The target is a DUF4783 domain-containing protein from Algoriphagus.

Target sequence: MIYLILAAFISLGNPVDEVKVESIDPIVEALDRGSSSELAQYFDSSIQLNLNGKQGSYSSSQAEQVLKEFFRQNPPNSFAVVYSSQKNSRVNSYVGNYQSINRLFKVFLKVNEKDNSIRLYSLEFVAG

Starting nanobody, numbered sequentially rather than by an antibody scheme: EVQLVESGGGLVQAGGSLRLSCVASGIDFELFAMAWYRQPPGNERDWVATIIVDFTVAADSVKGRFTVSRDNAKNTLYLQMNSLEPEDTATYYCWDDDNLIWGQGTLVTVSS

In silico complex, binder last:
Amino acid sequence: MIYLILAAFISLGNPVDEVKVESIDPIVEALDRGSSSELAQYFDSSIQLNLNGKQGSYSSSQAEQVLKEFFRQNPPNSFAVVYSSQKNSRVNSYVGNYQSINRLFKVFLKVNEKDNSIRLYSLEFVAG
Amino acid sequence: EVQLVESGGGLVQAGGSLRLSCVASGIDFELFAMAWYRQPPGNERDWVATIIVDFTVAADSVKGRFTVSRDNAKNTLYLQMNSLEPEDTATYYCWDDDNLIWGQGTLVTVSS
Repeated sequence: MIYLILAAFISLGNPVDEVKVESIDPIVEALDRGSSSELAQYFDSSIQLNLNGKQGSYSSSQAEQVLKEFFRQNPPNSFAVVYSSQKNSRVNSYVGNYQSINRLFKVFLKVNEKDNSIRLYSLEFVAG
Repeated sequence: EVQLVESGGGLVQAGGSLRLSCVASGIDFELFAMAWYRQPPGNERDWVATIIVDFTVAADSVKGRFTVSRDNAKNTLYLQMNSLEPEDTATYYCWDDDNLIWGQGTLVTVSS
């Protein structure tokens, strides 16, 4: 017999300071769908991009436009993380395989924690 | 001033080996993401290999032949290159992905 615990429903405006650091799953899903608009929700105020040798620092809106074109030219069949690392409590580095129809890219991405949320500040696609 | 200095390039016969070094100076030595790139004559700069902490990954064209490593006590990144081919001829650059700094490059020429 499994007992269900009824949670009290509090409708008053409680503080939202219980926000937790999210995983990178939404970023991974956005990459897997090739959606620059979904990915842009997680950009830091500026982001370092390297798109197969084209490096630059971009504002969030500029990066969204540049990545929209990149995904149009290189639509993903799949994206999977193959390595993750944490240098300290605020920086996470990830390596993934981005399989486009005609091409495999190694993807290097870096996130940090700001205001209890994950922000993407570096994204690199290199053809291997 | 932050600097990366590559060394160890030179002329080598096909099938030979070289070890490149990249010494970092003037930086906070918490280097977690370092890479090697190469620029063949007349071509774009291509990714070769990356090391993040103790994780390494290499481009398919050099996988199994090139090994990236580092010695944090010496602030030095290494690229061990084995079974060299003429197509490996390039200027090799060290890249610090955390500080966004390139080295000056070291030329590797592989003769047939």

Every structure and every shift in binding here comes from computation, not experiment.

## Round 1: Across the three loops

We begin with p.Phe32Glu + p.Val53Leu + p.Phe55Met + p.Asp97Thr, which underperforms in silico against the starting nanobody, our first reference. In that reference, binder Phe32 rests against target Lys87, Phe55 against target Tyr83 and Val95, and Asp97 forms a salt bridge with target Lys110. Val53 only grazes the surface. The variant cannot be placed reliably on the target, so we cannot tell which mutation matters.

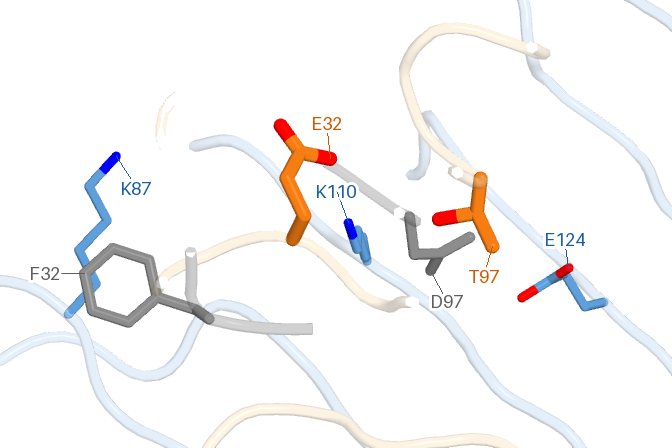
Mutations p.Asp97Thr + p.Phe32Glu, with old side chains in gray, new ones in orange, and target Lys87, Lys110 and Glu124 in blue. These views use one predicted model apiece and draw its polar contacts as dashes; a bond that most other predictions lack is treated as absent in the text.

## Round 2: Asparagines in CDR2

Next, p.Val53Gly + p.Phe55Asn + p.Val57Asn + p.Asp98Glu is predicted to be severely damaging. Binder Phe55 and Val57 normally cover a largely nonpolar patch formed by target Tyr83, Val95, Lys106 and Phe108, while Asp98 pairs with target Lys87 and Lys110. Polar asparagines probably cover that patch poorly, though we have no dependable model of the new complex.

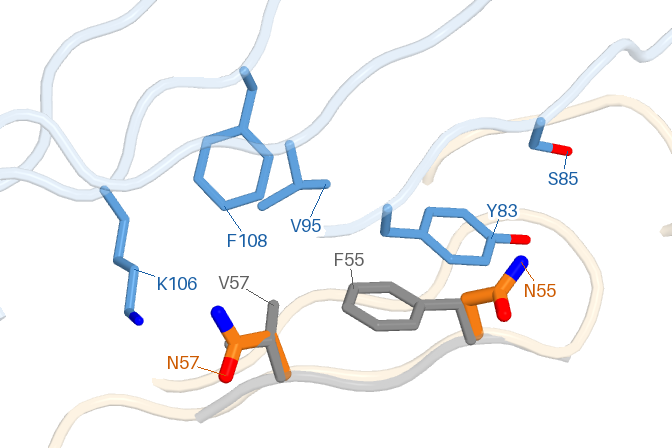
Mutations p.Val57Asn + p.Phe55Asn, overlaid on the reference pose, with target Tyr83, Ser85, Val95, Lys106 and Phe108.

## Round 3: Position 29

On its own, p.Phe29Thr underperforms in silico. Binder Phe29 has no lasting contact with the target, and the variant's placement is uncertain, so contacts do not explain this. The ring may help hold CDR1 in shape.

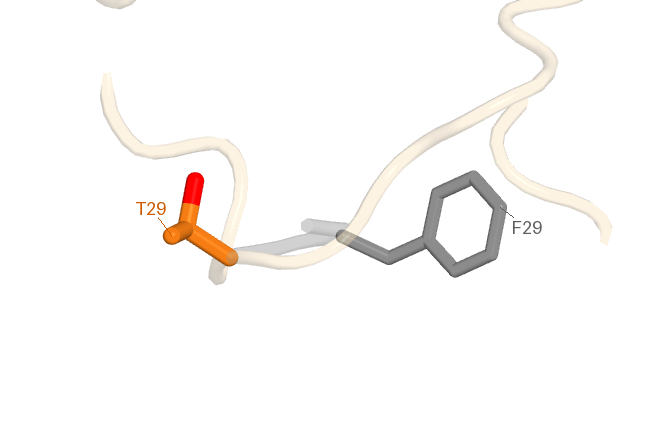
Mutation p.Phe29Thr, overlaid on the reference pose, with no target residue near enough to draw.

## Round 4: Position 57

Another single mutation, p.Val57Phe, is predicted to be damaging. Binder Val57 sits against target Lys106 and Phe108. Phenylalanine is also hydrophobic but considerably larger, so it may not fit, an inference we cannot check because no convincing complex emerges.

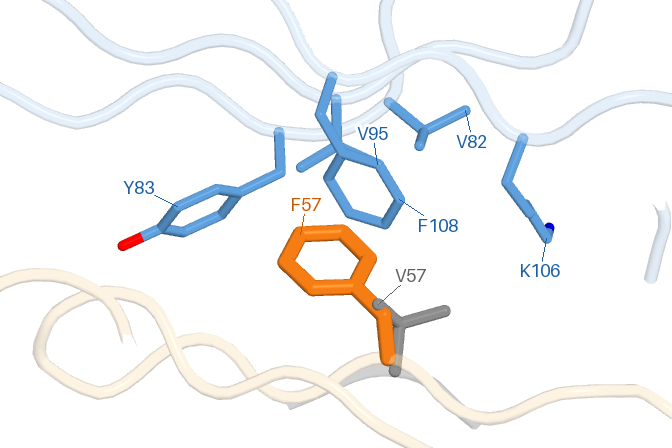
Mutation p.Val57Phe, overlaid on the reference pose, with target Val82, Tyr83, Val95, Lys106 and Phe108.

## Round 5: Arginine and hydroxyl groups

With p.Phe32Arg + p.Phe55Tyr + p.Val57Thr + p.Ala58Tyr, the nanobody underperforms in silico, leaving the starting design as the reference. Binder Phe32 lies against target Lys87, where an arginine might meet charge repulsion. The mutations at 55 and 57 add hydroxyls at the nonpolar patch, while Ala58 has no regular partner. Without a trustworthy pose, the cause stays open.

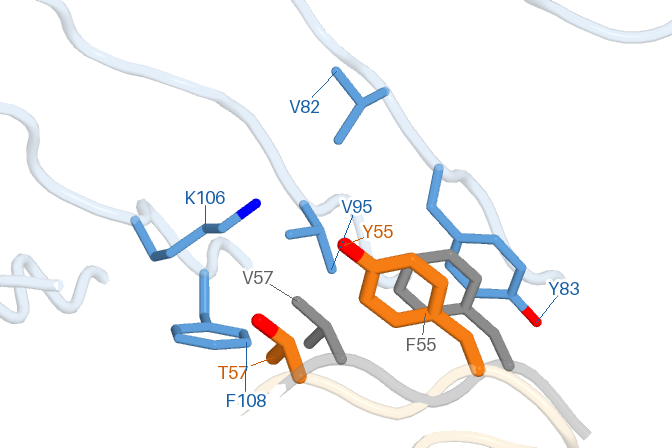
Mutations p.Phe55Tyr + p.Val57Thr beside target Val82, Tyr83, Val95, Lys106 and Phe108.

## Round 6: CDR2 and CDR3 together

Now p.Ile52Leu + p.Phe55Tyr + p.Asp97Ser + p.Leu100Gln outperforms the reference by a wide margin in silico and takes its place.

Binder Asp97 has a salt bridge to target Lys110, but also sits near the negative charge of target Glu124. Neutral Ser97 hydrogen-bonds to both, as a hydroxyl can both donate and accept. Binder Leu52 stays against target Tyr83 and trades Phe108 for Ser93. Tyr55 keeps the contacts with target Tyr83 and Val95, and Gln100 the one with target Gln48. Elsewhere, binder Trp95 gains a hydrogen bond to target Glu124, and Ala59 meets target Gly128. Relief of charge repulsion is a plausible explanation, but the four mutations share the credit.

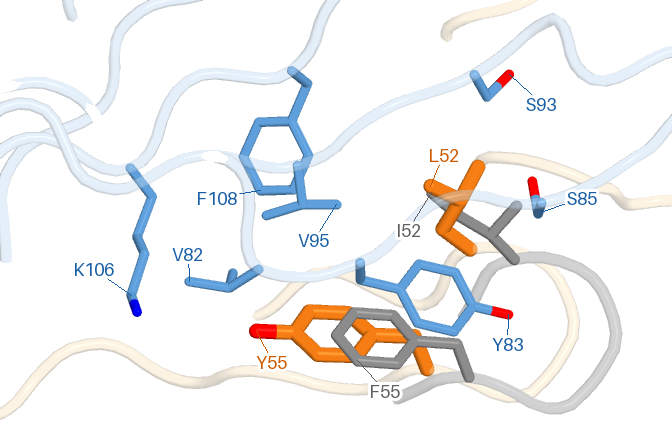
Mutations p.Ile52Leu + p.Phe55Tyr among target residues including Tyr83, Ser93, Val95 and Phe108.

## Round 7: Positions 52, 55 and 100

The combination p.Leu52Tyr + p.Tyr55Val + p.Gln100Thr is predicted to be highly damaging. Binder Leu52 and Tyr55 both lean on target Tyr83, and Gln100 on target Gln48. Enlarging 52 while shrinking 55 may spoil the fit around Tyr83, although the variant's binding mode is unresolved.

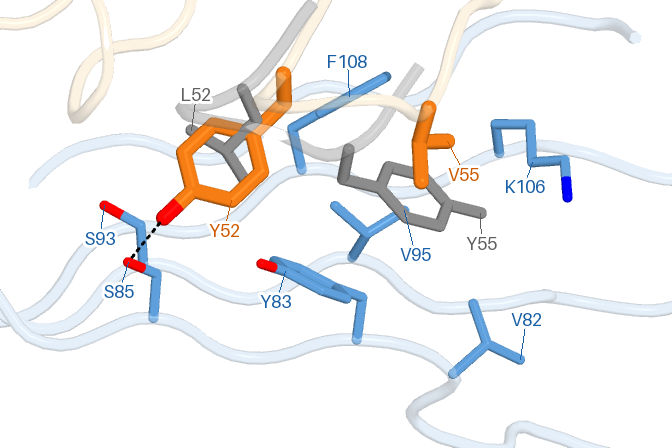
Mutations p.Leu52Tyr + p.Tyr55Val near target residues including Tyr83, Ser93 and Val95.

## Round 8: Positions 32, 33 and 58

We turn to p.Phe32Asp + p.Ala33His + p.Ala58Tyr, which is predicted to be advantageous and becomes the reference. Binder Ala33 hardly reaches target Lys110, whereas the larger His33 lies against it. Asp32 gives up the phenylalanine's contact with target Lys87, and position 58 still has no steady partner. Binder Leu52 shifts from target Ser93 to Val95, and Ala59 eases off target Gly128. Histidine's reach may explain the gain, but it is not tested alone.

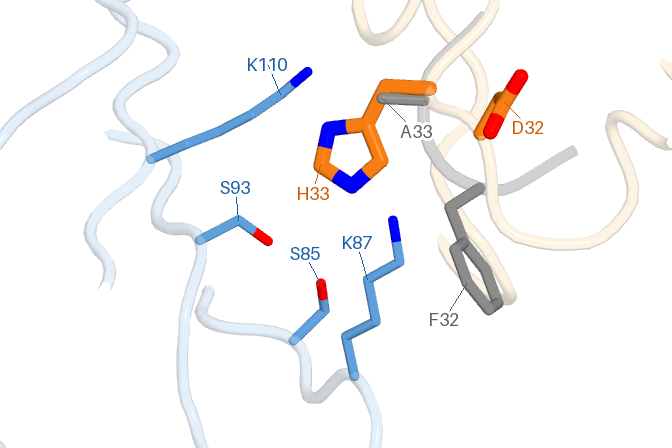
Mutations p.Ala33His + p.Phe32Asp with target Ser85, Lys87, Ser93 and Lys110.

## Round 9: Glutamine, isoleucine and proline

Here p.Leu52Gln + p.Val57Ile + p.Ser97Pro underperforms badly in silico. Binder Leu52 contacts target Tyr83, Val95 and Phe108 in this reference, but polar Gln52 meets only Ser93. Pro97 touches target Glu124 yet lacks serine's hydroxyl, and the hydrogen bonds from 97 to target Lys110 and Glu124 vanish. Ile57 retains valine's partners, making 52 and 97 the likelier causes.

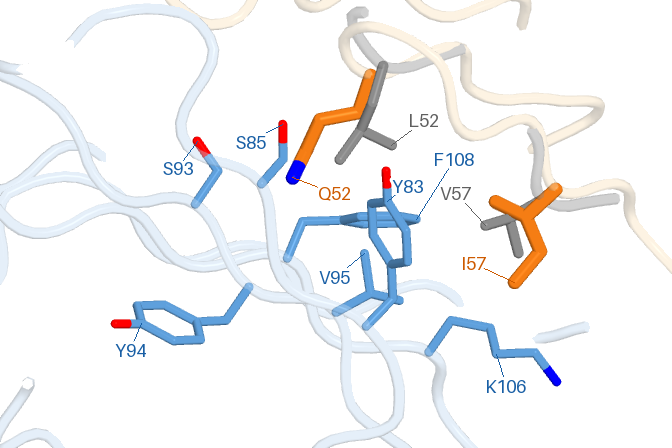
Mutations p.Leu52Gln + p.Val57Ile with target residues including Tyr83, Ser93, Val95, Lys106 and Phe108.

## Round 10: Position 54

The mutation p.Asp54Ser is predicted to be tolerated, with no real gain, so the reference stands. Binder Asp54 hydrogen-bonds to target Tyr83, while Ser54 merely brushes it. That bond seems dispensable, although a new contact between binder His33 and target Phe108 could compensate.

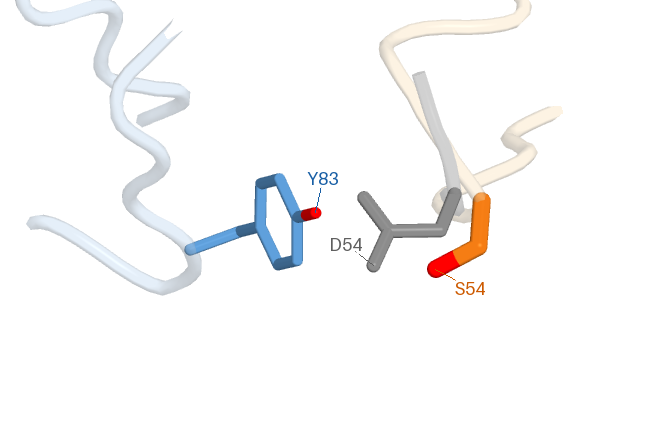
Mutation p.Asp54Ser next to target Tyr83.

## Round 11: Position 53

By itself, p.Val53Gly outperforms the reference in silico, and we carry it forward. Binder Val53 has no consistent contact and Gly53 only skims target Tyr83, so the effect is probably indirect. Binder His33 gains contact with target Phe108 and a hydrogen bond to Lys110. Meanwhile, binder Trp47 leaves target Lys106, Leu52 leaves target Val95, and Asp54 loses its bond to target Tyr83.

Glycine's flexibility may let the loops settle differently. The same mutation appears in round 2, showing how a losing combination can contain a mutation that helps in another setting.

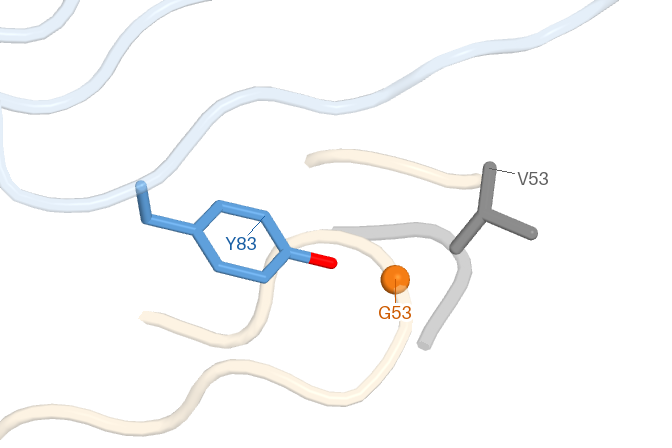
Mutation p.Val53Gly beside target Tyr83.

## Round 12: Charges in CDR2

Taken together, p.Asp54Glu + p.Tyr55Lys + p.Tyr58Asp is predicted to be damaging. Binder Tyr55 spans target Tyr83 and Val95, but Lys55 keeps only Tyr83. Positions 54 and 58 make little or no contact before or after, which suggests that a flexible, charged chain is a poor substitute for the ring at 55.

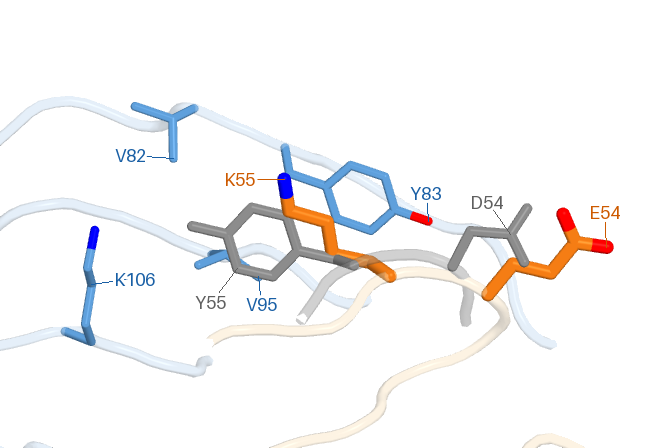
Mutations p.Tyr55Lys + p.Asp54Glu with target Val82, Tyr83, Val95 and Lys106.

## Round 13: Positions 52, 55 and 97

Restoring three starting residues, p.Leu52Ile + p.Tyr55Phe + p.Ser97Asp underperforms heavily in silico. Binder Asp97 regains the salt bridge to target Lys110, but again sits near the like charge of Glu124. Ile52 contacts target Phe108 instead of Tyr83 and Ser93, while Phe55 keeps tyrosine's partners. Hydrogen bonds from binder His33 to target Lys110 and binder Gln100 to target Gln55 also disappear. As in round 6, the salt bridge may not be worth the accompanying repulsion.

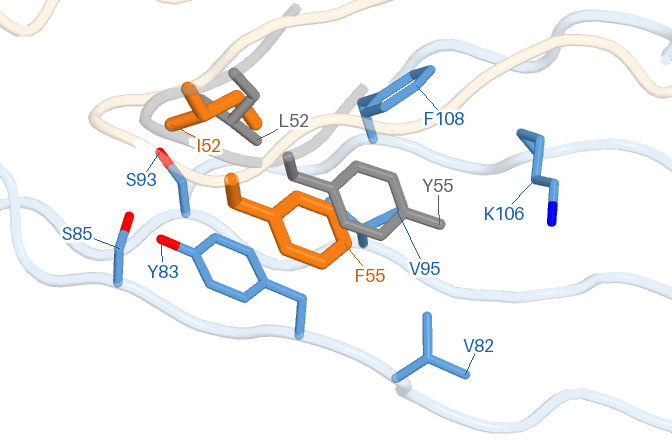
Mutations p.Leu52Ile + p.Tyr55Phe among target residues including Tyr83, Ser93, Val95 and Phe108.

## Round 14: Amides and a threonine

The set p.Asp32Asn + p.His33Gln + p.Val57Thr performs on a par with the reference in silico and is not retained. Binder Asp32, by now touching target Lys87, gives way to an asparagine that hydrogen-bonds to it. Gln33 keeps histidine's contact with target Phe108 and bond to Lys110, adding a bond to Glu124. Thr57, shaped like valine, preserves the contacts with target Lys106 and Phe108. Binder Asp98 loses its salt bridge to target Lys110, perhaps offsetting the gains.

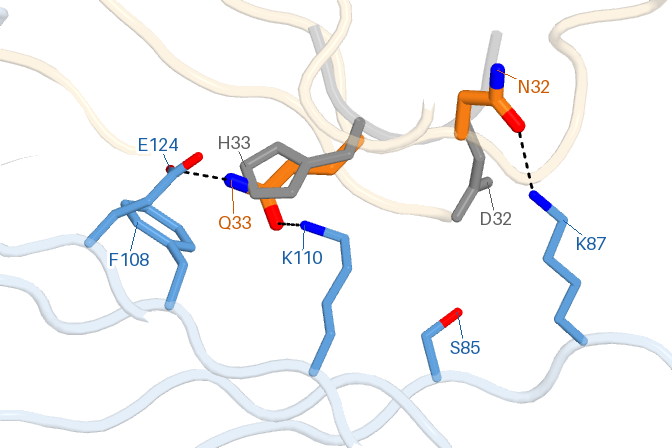
Mutations p.His33Gln + p.Asp32Asn with target Ser85, Lys87, Phe108, Lys110 and Glu124.

## Round 15: Positions 32, 58, 59 and 98

For p.Asp32Val + p.Tyr58Trp + p.Ala59His + p.Asp98Ser, the effect is predicted to be damaging. Binder Val32 loses touch with target Lys87, and neutral Ser98 cannot keep the salt bridge to target Lys110. His59 makes fuller contact with target Gly128, while position 58 remains unengaged. Removing acidic side chains near target lysines plausibly costs more than that contact returns.

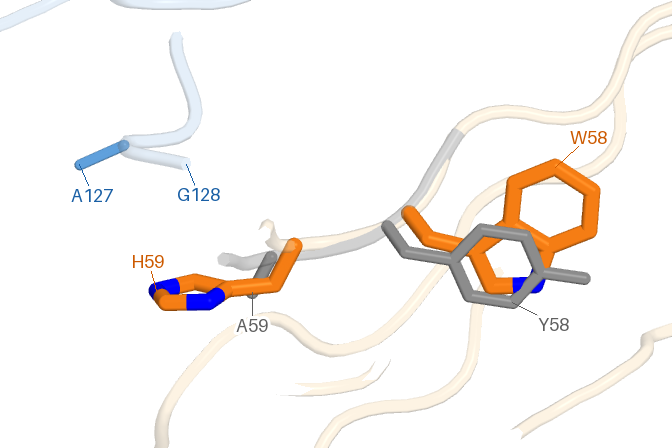
Mutations p.Ala59His + p.Tyr58Trp near target Ala127 and Gly128.

## Round 16: Position 33

Tested alone, p.His33Gln is predicted to be tolerated, leaving the reference unchanged. Like histidine, binder Gln33 touches target Phe108 and bonds to Lys110. As in round 14, it adds a hydrogen bond to target Glu124 while binder Asp98 loses its salt bridge, apparently an even trade.

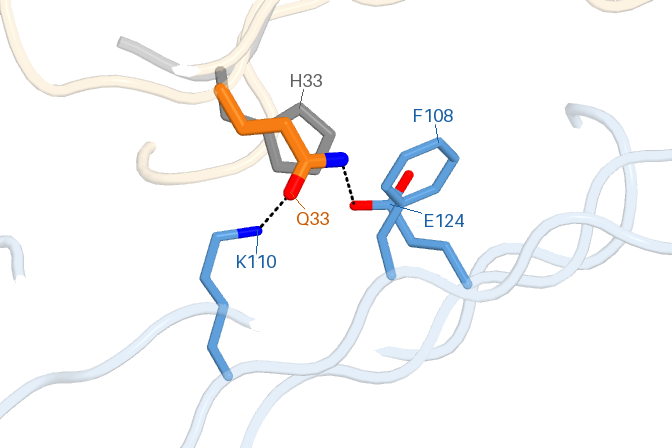
Mutation p.His33Gln with target Phe108, Lys110 and Glu124.

## Round 17: CDR1 and CDR3 together

In silico, p.His33Lys + p.Trp95Leu + p.Ser97Tyr + p.Gln100Lys underperforms by a large margin. In the reference, binder His33 and Ser97 hydrogen-bond to target Lys110, while Trp95 and Gln100 engage target Gln55. Lysine at 33 could repel target Lys110, and tyrosine at 97 could crowd the site, but the modelled complex is too uncertain to say.

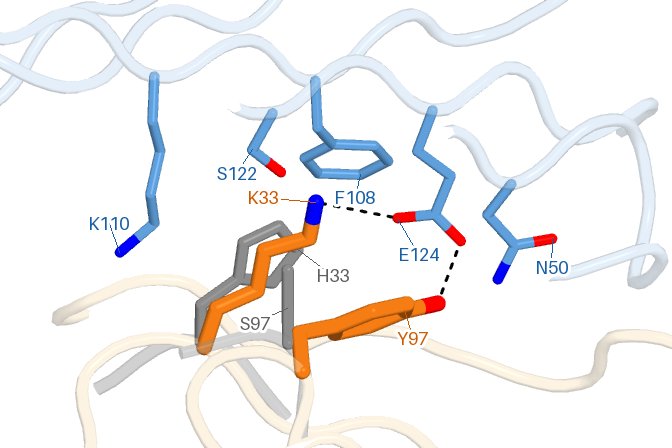
Mutations p.His33Lys + p.Ser97Tyr with target Asn50, Phe108, Lys110, Ser122 and Glu124.

## Round 18: Acids and rings

The variant p.Asp32Glu + p.Thr50His + p.Val57Asp + p.Trp95Phe is predicted to be strongly damaging. Yet it gains salt bridges, from binder Glu32 to target Lys87 and from binder Asp57 to target Lys106. In exchange, position 57 loses its nonpolar contact with target Phe108, which bulkier His50 touches in place of threonine. Phe95 gives up tryptophan's contact with target Gln55. Exposed salt bridges may not repay that lost packing.

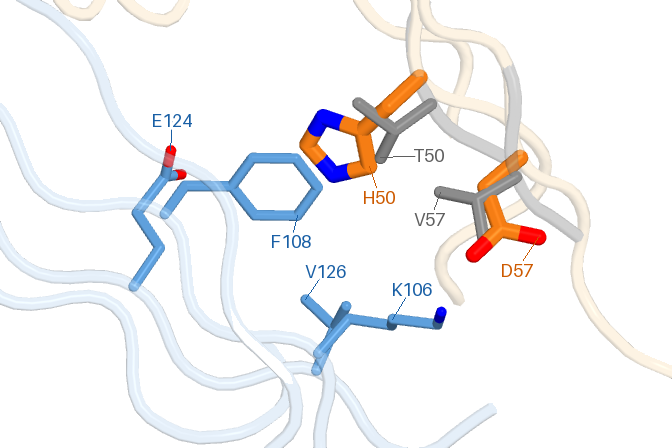
Mutations p.Thr50His + p.Val57Asp with target Lys106, Phe108, Glu124 and Val126.

## What this target wants

The best design is the reference from round 11, which far outperforms the start in silico and has a confidently modelled interface. It carries p.Phe32Asp + p.Ala33His + p.Ile52Leu + p.Val53Gly + p.Phe55Tyr + p.Ala58Tyr + p.Asp97Ser + p.Leu100Gln.

Final sequence: EVQLVESGGGLVQAGGSLRLSCVASGIDFELDHMAWYRQPPGNERDWVATILGDYTVYADSVKGRFTVSRDNAKNTLYLQMNSLEPEDTATYYCWDSDNQIWGQGTLVTVSS

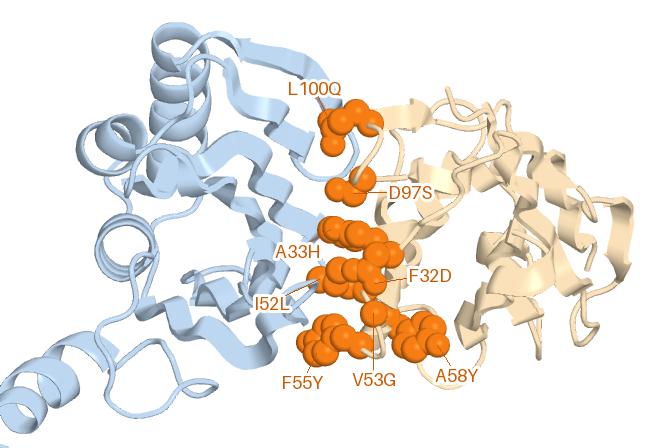
The final complex, with the target in pale blue, the binder in pale orange, and side chains that differ from the start as orange spheres.

In CDR2, the predictions favor nonpolar packing: leucine at 52 and an aromatic ring at 55 against target Tyr83, and a compact, uncharged residue at 57 against target Lys106 and Phe108. Glycine is preferred to valine at 53, while 54 accepts aspartate or serine.

Around target Lys110 and Glu124, they favor hydrogen bonding, with serine at binder position 97 and histidine or glutamine at 33, alongside Asp98. Binder Trp95 and Gln100 engage target Gln55. Untested positions also contribute contacts: binder Tyr37, Glu44 and Trp102 meet the target stretch from Asn50 to Gln55, and binder Trp47 and Asp60 hold the target's C-terminal end.

The predictions argue against phenylalanine at 57 and threonine at 29. Less directly, since the evidence comes from combined mutations, they discourage aspartate, proline or a bulky ring at 97, losing the ring at 55, and giving up nonpolar packing to gain a salt bridge.